The target is the sigma subunit of a eukaryotic AP complex.

Target sequence: MLKFILIISKQGQTRLAQYYDERREPTQKTSLEAELIRKVLLRGNKGCSFLDYQDFKVVYRRYLSLYFLIGIDKEENEVAILEFIHLIVETLDKYFPKVTDLDIMFNLDKVYMILDEMVVNGCIVETSKAKILEPVRLIEQHR

Starting binder: EREEERRREELYRLYDELYRRIERIWERYRRERAEVDGEDRERAKIEIYRLLSRVNDEIRRRL

Predicted starting complex, target first:
């Protein structure tokens, strides 16, 4: 099960946070994000893309000026989550040609919609980029 | 240069407002989605997507 998805700038600012664990208090979310950001930025691109943290794991990858972090249960397949991060980036690149930090910042609605089409209650439910983007494009068309 | 710094600060202020408003809407949607199934869930999803889009548009127009 996925516990959260974070999109972080290379300067250490959270751009988007999606939690599937409803029992976290706002201050716990802020503390968690700050600590994970610090750990990820200190490691840079060295070593593997996996972190053990508390009672769960964090899988992360850097794509240009952005870091994508996914928290998962210990029994989840880490390698499959690396592929899922790649799928997220490919889907974003299909919607925003060559997605940038500014694209995320000022199209938060679309990024939340895309993630919601891919993941429901911590479960990956759709992996087809065309199917993921269909409802998102329909909302854009009816504006 | 000074003008560029001022514009960057303004962009981050607008982003902070956007993030706060989007997060509030999304948190409400998560709670409501947990309580509905089937066609009600799909209708609620579309309504929330439209609301998110309107809020995002409001902030972007101020750029």
């Amino acid at each position: 099960m996925l516990k959260f998805i974070l999109i972080i700038s290379k300067q250490g600012q959270t751009r988007l946070a999606q939690y599937y664990d409803e029992r976290r208090e706002p201050t716990q979310k802020t503390s968690l994000e700050a600590e994970l950001i610090r750990k990820v930025l200190l490691r840079g691109n060295k070593g593997c893309s996996f972190l053990d943290y508390q009672d769960f794991k964090v899988v992360y990858r850097r794509y240009l000026s952005l870091y994508f972090l996914i928290g998962i249960d210990k029994e989840e397949n880490e390698v499959a989550i690396l592929e899922f991060i790649h799928l997220i980036v490919e889907t974003l690149d299909k919607y925003f040609p060559k997605v940038t930090d500014l694209d995320i910042m000022f199209n938060l609605d679309k990024v939340y919609m895309i993630l919601d089409e891919m993941v429901v209650n911590g479960c990956i439910v759709e992996t087809s980029k065309a199917k993921i983007l269909e409802p998102v494009r329909l909302i854009e068309q009816h504006r | 240069e000074r003008e560029e710094e001022r514009r960057r600060e303004e962009l981050y202020r607008l982003y902070d407002e956007l993030y706060r408003r989007i997060e509030r809407i999304w948190e409400r949607y998560r709670r409501e989605r947990a309580e509905v199934d089937g066609e009600d869930r799909e209708r609620a999803k579309i309504e929330i997507y439209r609301l998110l889009s309107r809020v995002n548009d409001e902030i972007r127009r101020r750029l």

The structures and effects described here come from computational prediction and may not match real binding.

What happens if the binder takes Y15F and L52K together? Y15, on its first helix, hydrogen-bonds to the backbone of target T14 and R15 and packs against R15, M105, F106 and L108. L52, on its second helix, rests on target D109. The predicted effect is strongly negative, so the starting design remains the current lead. No reliable binding pose emerges, and this mutant alone cannot say which swap is responsible.

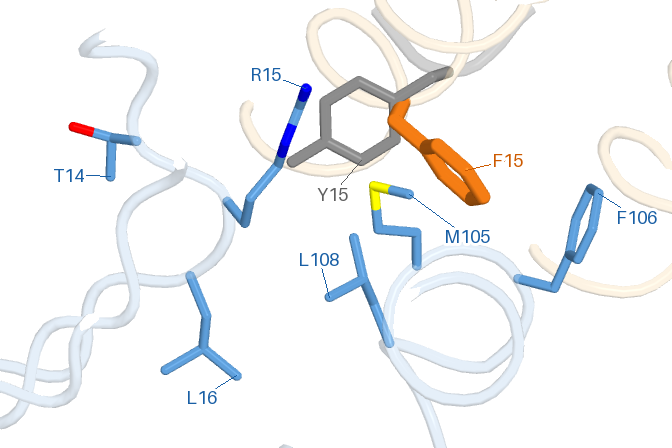
Y15F beside target T14, R15, M105, F106 and L108, with the old side chain in gray, the new one in orange and target residues in blue. The close-ups each come from a single predicted structure, whose polar contacts are dashed; the text counts only contacts that most of the models share.

How does Y12H fare, given that binder Y12 packs against target M105? It comes out behind in the prediction. The histidine only grazes target Q13, and its smaller, more polar ring is probably a poorer partner for methionine.

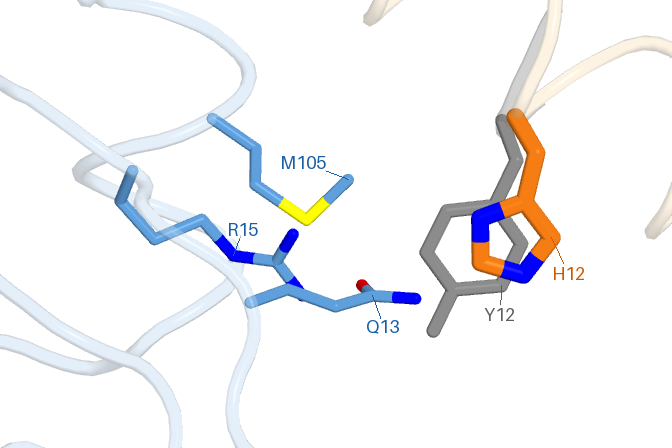
Y12H with target Q13, R15 and M105.

What about Y29R with I46R? Binder Y29 just brushes target D116, and I46 just brushes target I139. The calculation heavily disfavors the pair and cannot place the binder with confidence. Such light contacts do not explain the loss, though two added positive charges may be hard to accommodate.

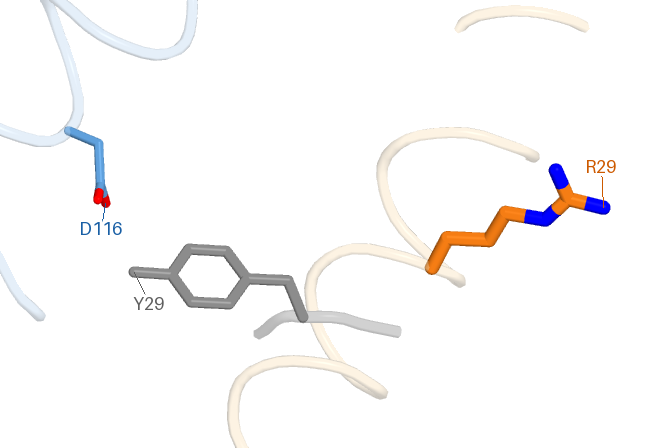
Y29R near target D116, overlaid on the lead's pose.

What does W26M do? The binder's tryptophan hydrogen-bonds to target Q18 and packs against Q18, Y112 and D116. The predicted effect is positive, and this mutant becomes the current lead. Methionine gives up Q18 but keeps Y112 and D116. Elsewhere, binder K45 now packs on target E117 and L52 on target M113, although R60 loses a hydrogen bond to target N107. A slimmer, flexible side chain may let the helices settle more snugly.

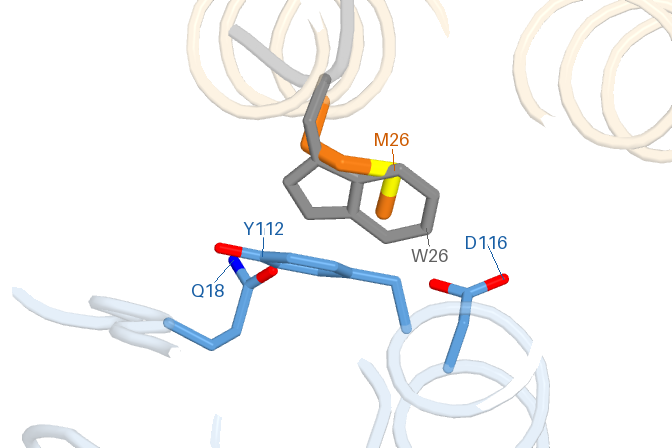
W26M with target Q18, Y112 and D116.

Suppose L11M and S53I are added. In the current lead, binder L11 hardly reaches target F106, and S53 only skims target D109, K110, M113, I139 and R143. What follows? The mutant comes out ahead in the prediction and takes the lead. M11 packs against target L102 and F106, and I53 against M113, I139 and R143. Binder Y29 also gains a hydrogen bond to target D116, while a few other contacts lapse. Both swaps plausibly fill nonpolar space, but their shares of the gain cannot be separated.

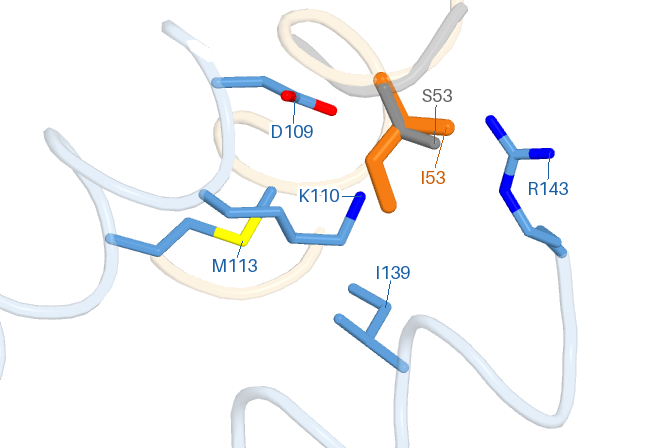
S53I with target D109, K110, M113, I139 and R143.

How much does E27V matter, when binder E27 forms a salt bridge with target R23? The prediction is essentially unchanged, and the lead stands. Valine makes no lasting contact with the target, so this bridge seems dispensable, perhaps because water competes for both charges.

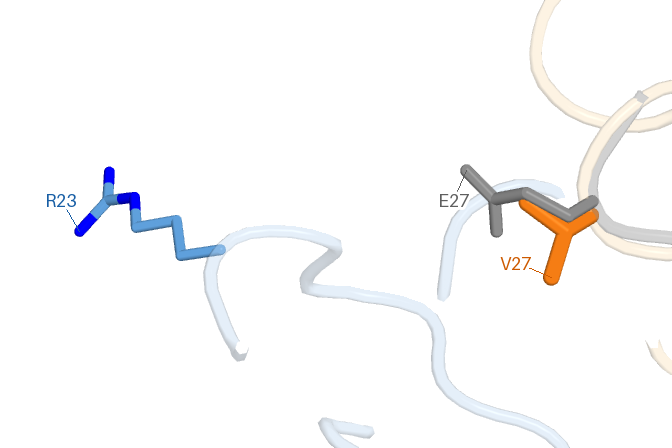
E27V with target R23.

And D57I, where binder D57 forms a salt bridge with target R143? This mutant falls far behind in the prediction, with no dependable pose. Isoleucine cannot pair with arginine's charge, and this bridge may help hold the second helix in place. Two salt bridges can look alike in a model yet differ greatly in their apparent worth.

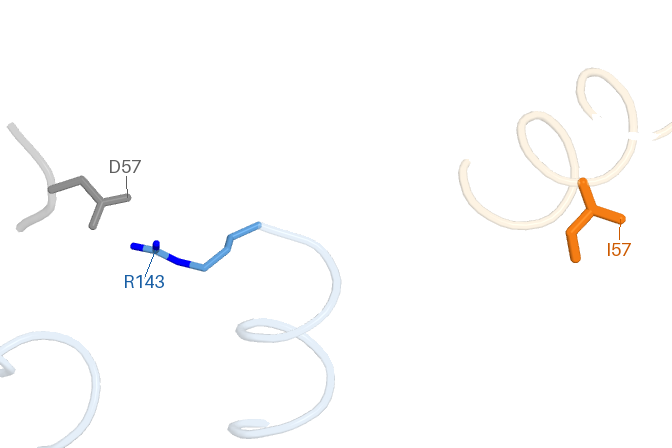
D57I near target R143, overlaid on the lead's pose.

What comes of Y19F? Binder Y19 lies against target T14, R15, L16 and L108. The predicted effect is neutral, and the tyrosine stays. Phenylalanine keeps T14, L16 and L108 and trades R15 for A17, which suggests that the ring does the work and the hydroxyl adds little.

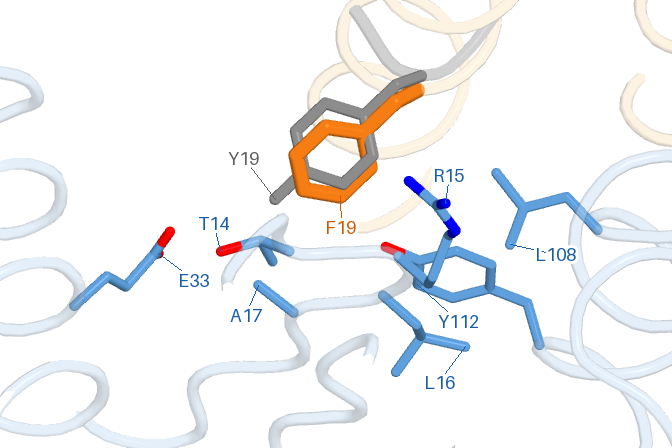
Y19F with target T14, R15, L16, A17 and L108.

How do E4A and N56Q play out together? Binder E4 has no persistent target contact, while N56 hydrogen-bonds to the backbone of target F106, L108 and D109 and packs on D109. The calculation has no real preference, so neither swap is kept. A4 stays out of contact, and Q56 preserves those backbone bonds while also packing on target N107. Either amide appears able to serve here.

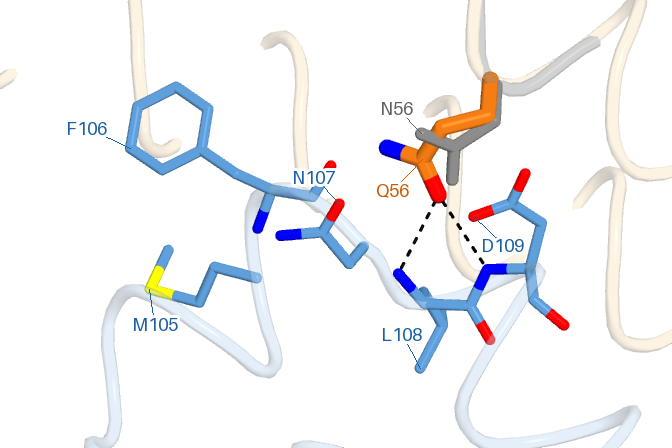
N56Q with target F106, N107, L108 and D109.

What if R30L is combined with Y49R? Binder R30 lightly touches target Y19, Y20 and E22. Y49 packs against target M113, D116, E117 and I139, and hydrogen-bonds to D116, E117 and the M113 backbone. The predicted effect is sharply negative, and the pose becomes uncertain. Arginine might seem to suit two acids, but it probably cannot replace a ring's packing on methionine and isoleucine. R30L may contribute too.

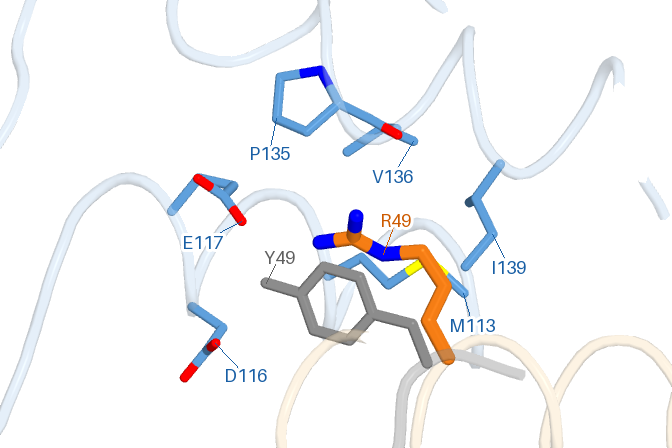
Y49R near target M113, D116, E117 and I139, overlaid on the lead's pose.

Where does Y29K land? Binder Y29 now packs on target D116 and hydrogen-bonds to it. The swap is disfavored by the calculation. Lysine does form a salt bridge with D116, but binder R33 loses its own bridge to that residue, and Y49 loses its bond to the target M113 backbone. The new charge seems to displace an existing partner, with no net reward.

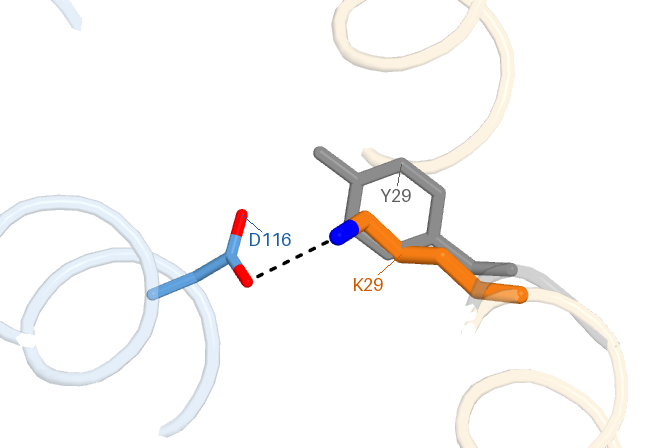
Y29K with target D116.

What happens with Y15F and Y29W? Binder Y15 hydrogen-bonds to the target R15 backbone and packs against R15, M105 and L108, while Y29 engages target D116. This pair is favored by the calculation and becomes the current lead. F15 keeps the packing without the hydrogen bond, and W29 still hydrogen-bonds to D116, though Y49 loses its backbone bond to target M113. The contacts do not explain the gain, and neither swap can claim it alone. Since F15 is tolerated here, L52K becomes the likelier culprit in the first mutant, although the surrounding design has changed.

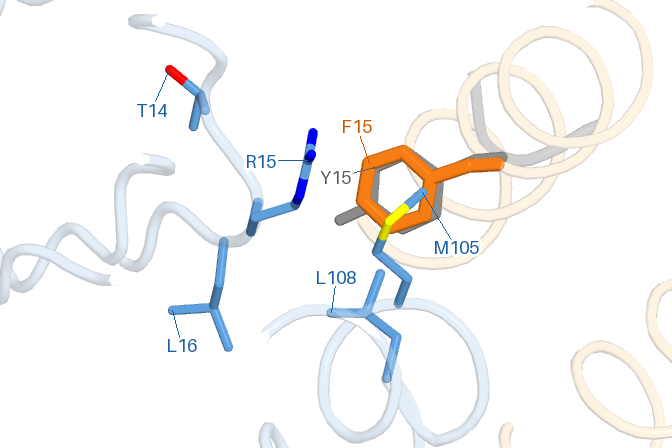
Y15F with target T14, R15, M105 and L108.

How does Y49R behave alongside R60Q? Binder Y49 still spans target M113, D116, E117 and I139, and R60 packs on target F106 and hydrogen-bonds to N107. The mutant comes out far behind in the prediction and has no trustworthy pose. Y49R has now appeared in two large losses with different partners, which points toward it without isolating it.

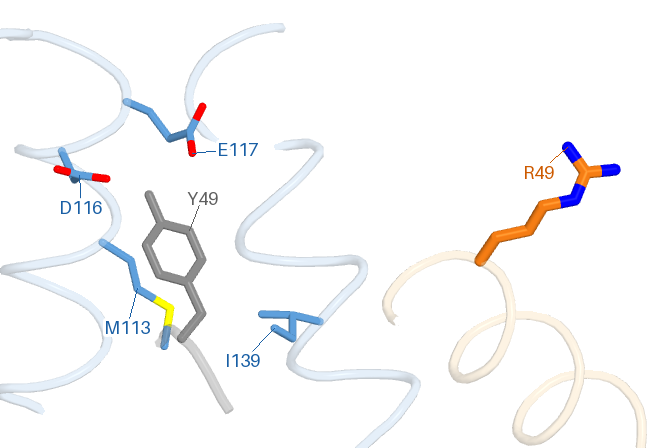
Y49R near target M113, D116, E117 and I139, overlaid on the lead's pose.

What does F15W change, with binder F15 lying against target R15, M105 and L108? The predicted effect is negligible, so F15 stays. Tryptophan keeps all three contacts and adds a hydrogen bond to the M105 backbone. However, binder M11 loses target F106, Y19 loses T14, and N56 loses its bond to the L108 backbone. The larger ring may cost its neighbors as much as it gains.

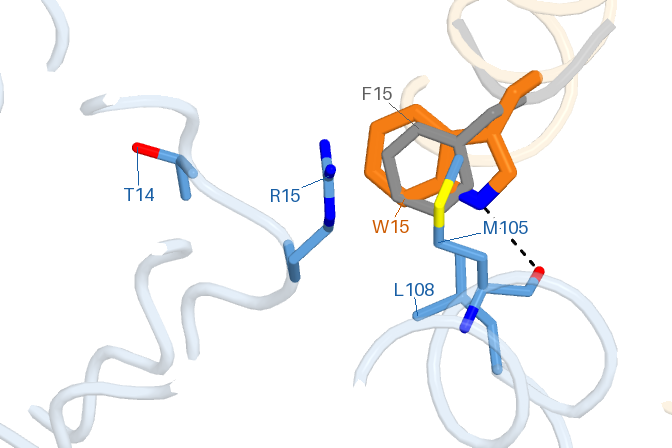
F15W with target T14, R15, M105 and L108.

And R60K by itself, where the binder's arginine contacts target F106 and N107? It comes out about level in the prediction, leaving the lead in place. Lysine makes only glancing contact with either, so those interactions seem to count for little, at least while the positive charge remains.

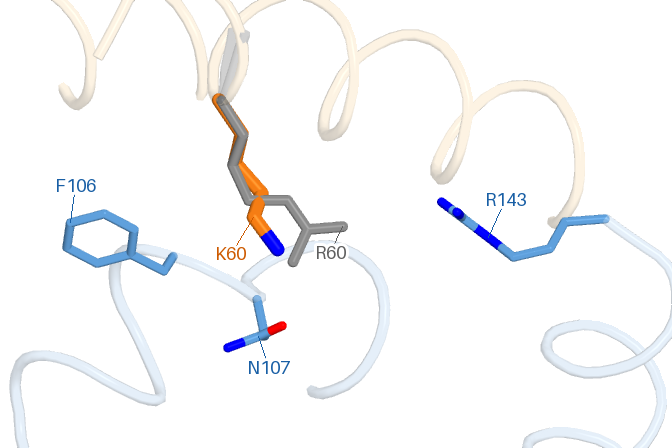
R60K with target F106, N107 and R143.

What about R30D with I46F? Binder R30 is only just in reach of target Y19, and I46 of target I139. The pair is strongly disfavored by the calculation, which finds no convincing pose. The old contacts offer no explanation. A reversed charge or a bulky ring crowding the interface could each be responsible.

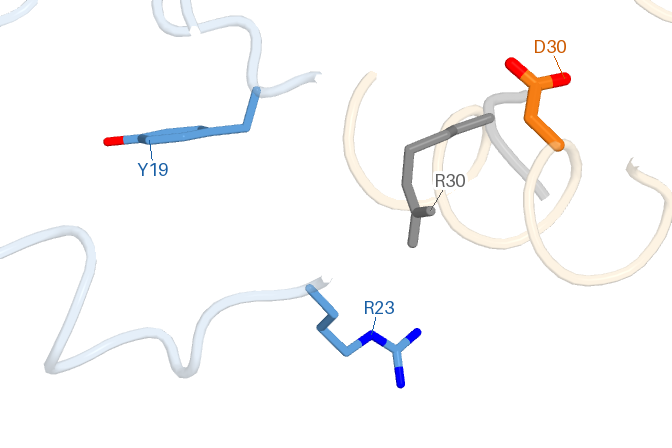
R30D near target Y19 and R23, overlaid on the lead's pose.

What results from F15W together with Y49H? Binder F15 packs on target R15, M105 and L108, while Y49 packs on M113, D116, E117 and I139 and hydrogen-bonds to both acids. The predicted effect is negative. W15 makes the same contacts as when tried alone, but H49 loses E117 altogether. Binder R50 also slips off target I139, and L52 off M113. Because F15W alone was neutral, Y49H is the likely cause, its shorter side chain apparently unable to span both acids.

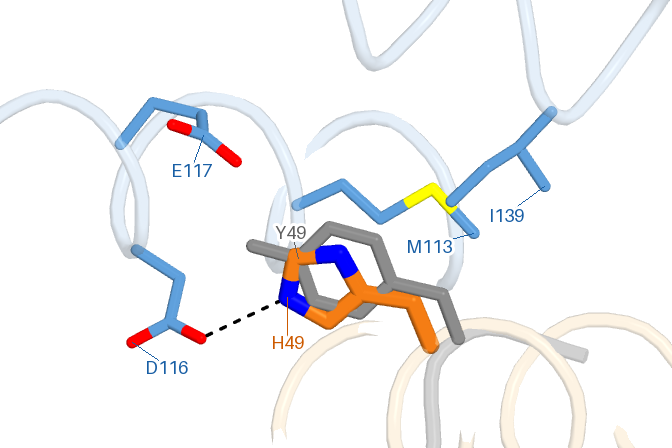
Y49H with target M113, D116, E117 and I139.

The best design overall carries L11M, Y15F, W26M, Y29W and S53I. It comes out far ahead of the start in the prediction, with a confidently modelled interface.

Final binder: EREEERRREEMYRLFDELYRRIERIMERWRRERAEVDGEDRERAKIEIYRLLIRVNDEIRRRL

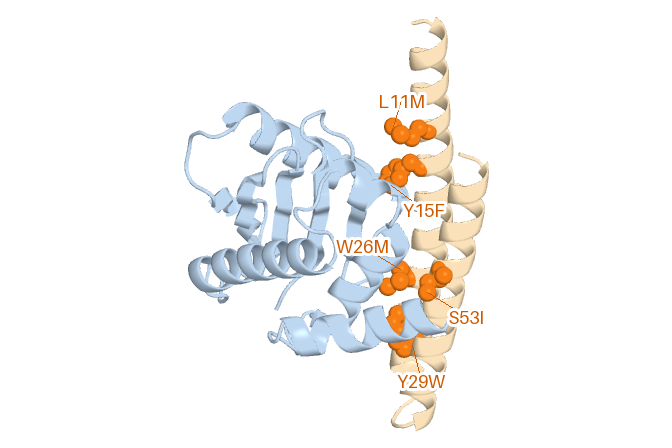
The whole final complex, with the target in pale blue, the binder in pale orange and the side chains that differ from the start as orange spheres.

So what does this target want from a binder? On the first helix, the predictions favor nonpolar and aromatic side chains along target L102, M105, F106, L108 and Y112. That means methionine at binder position 11, tyrosine over histidine at 12, aromatic rings at 15 and 19, aliphatic L18 and I22, and methionine over tryptophan at 26. Facing target D116, they favor an aromatic hydrogen-bond donor at 29, with R33 supplying the charge.

On the second helix, they favor tyrosine at 49, which reaches target D116 and E117 while packing on M113 and I139, with nonpolar L52 and I53 beside it. They also favor an amide at 56 for the target backbone around F106 to D109, and aspartate at 57 for target R143. Binder positions 27 and 60 look more forgiving.

The predictions argue against trading D57 for a nonpolar residue, shortening Y49, or setting a lysine at 29 to compete with R33. Positive charges at 46, 49 and 52 and replacements of R30 also call for caution, although these were only tried in paired swaps.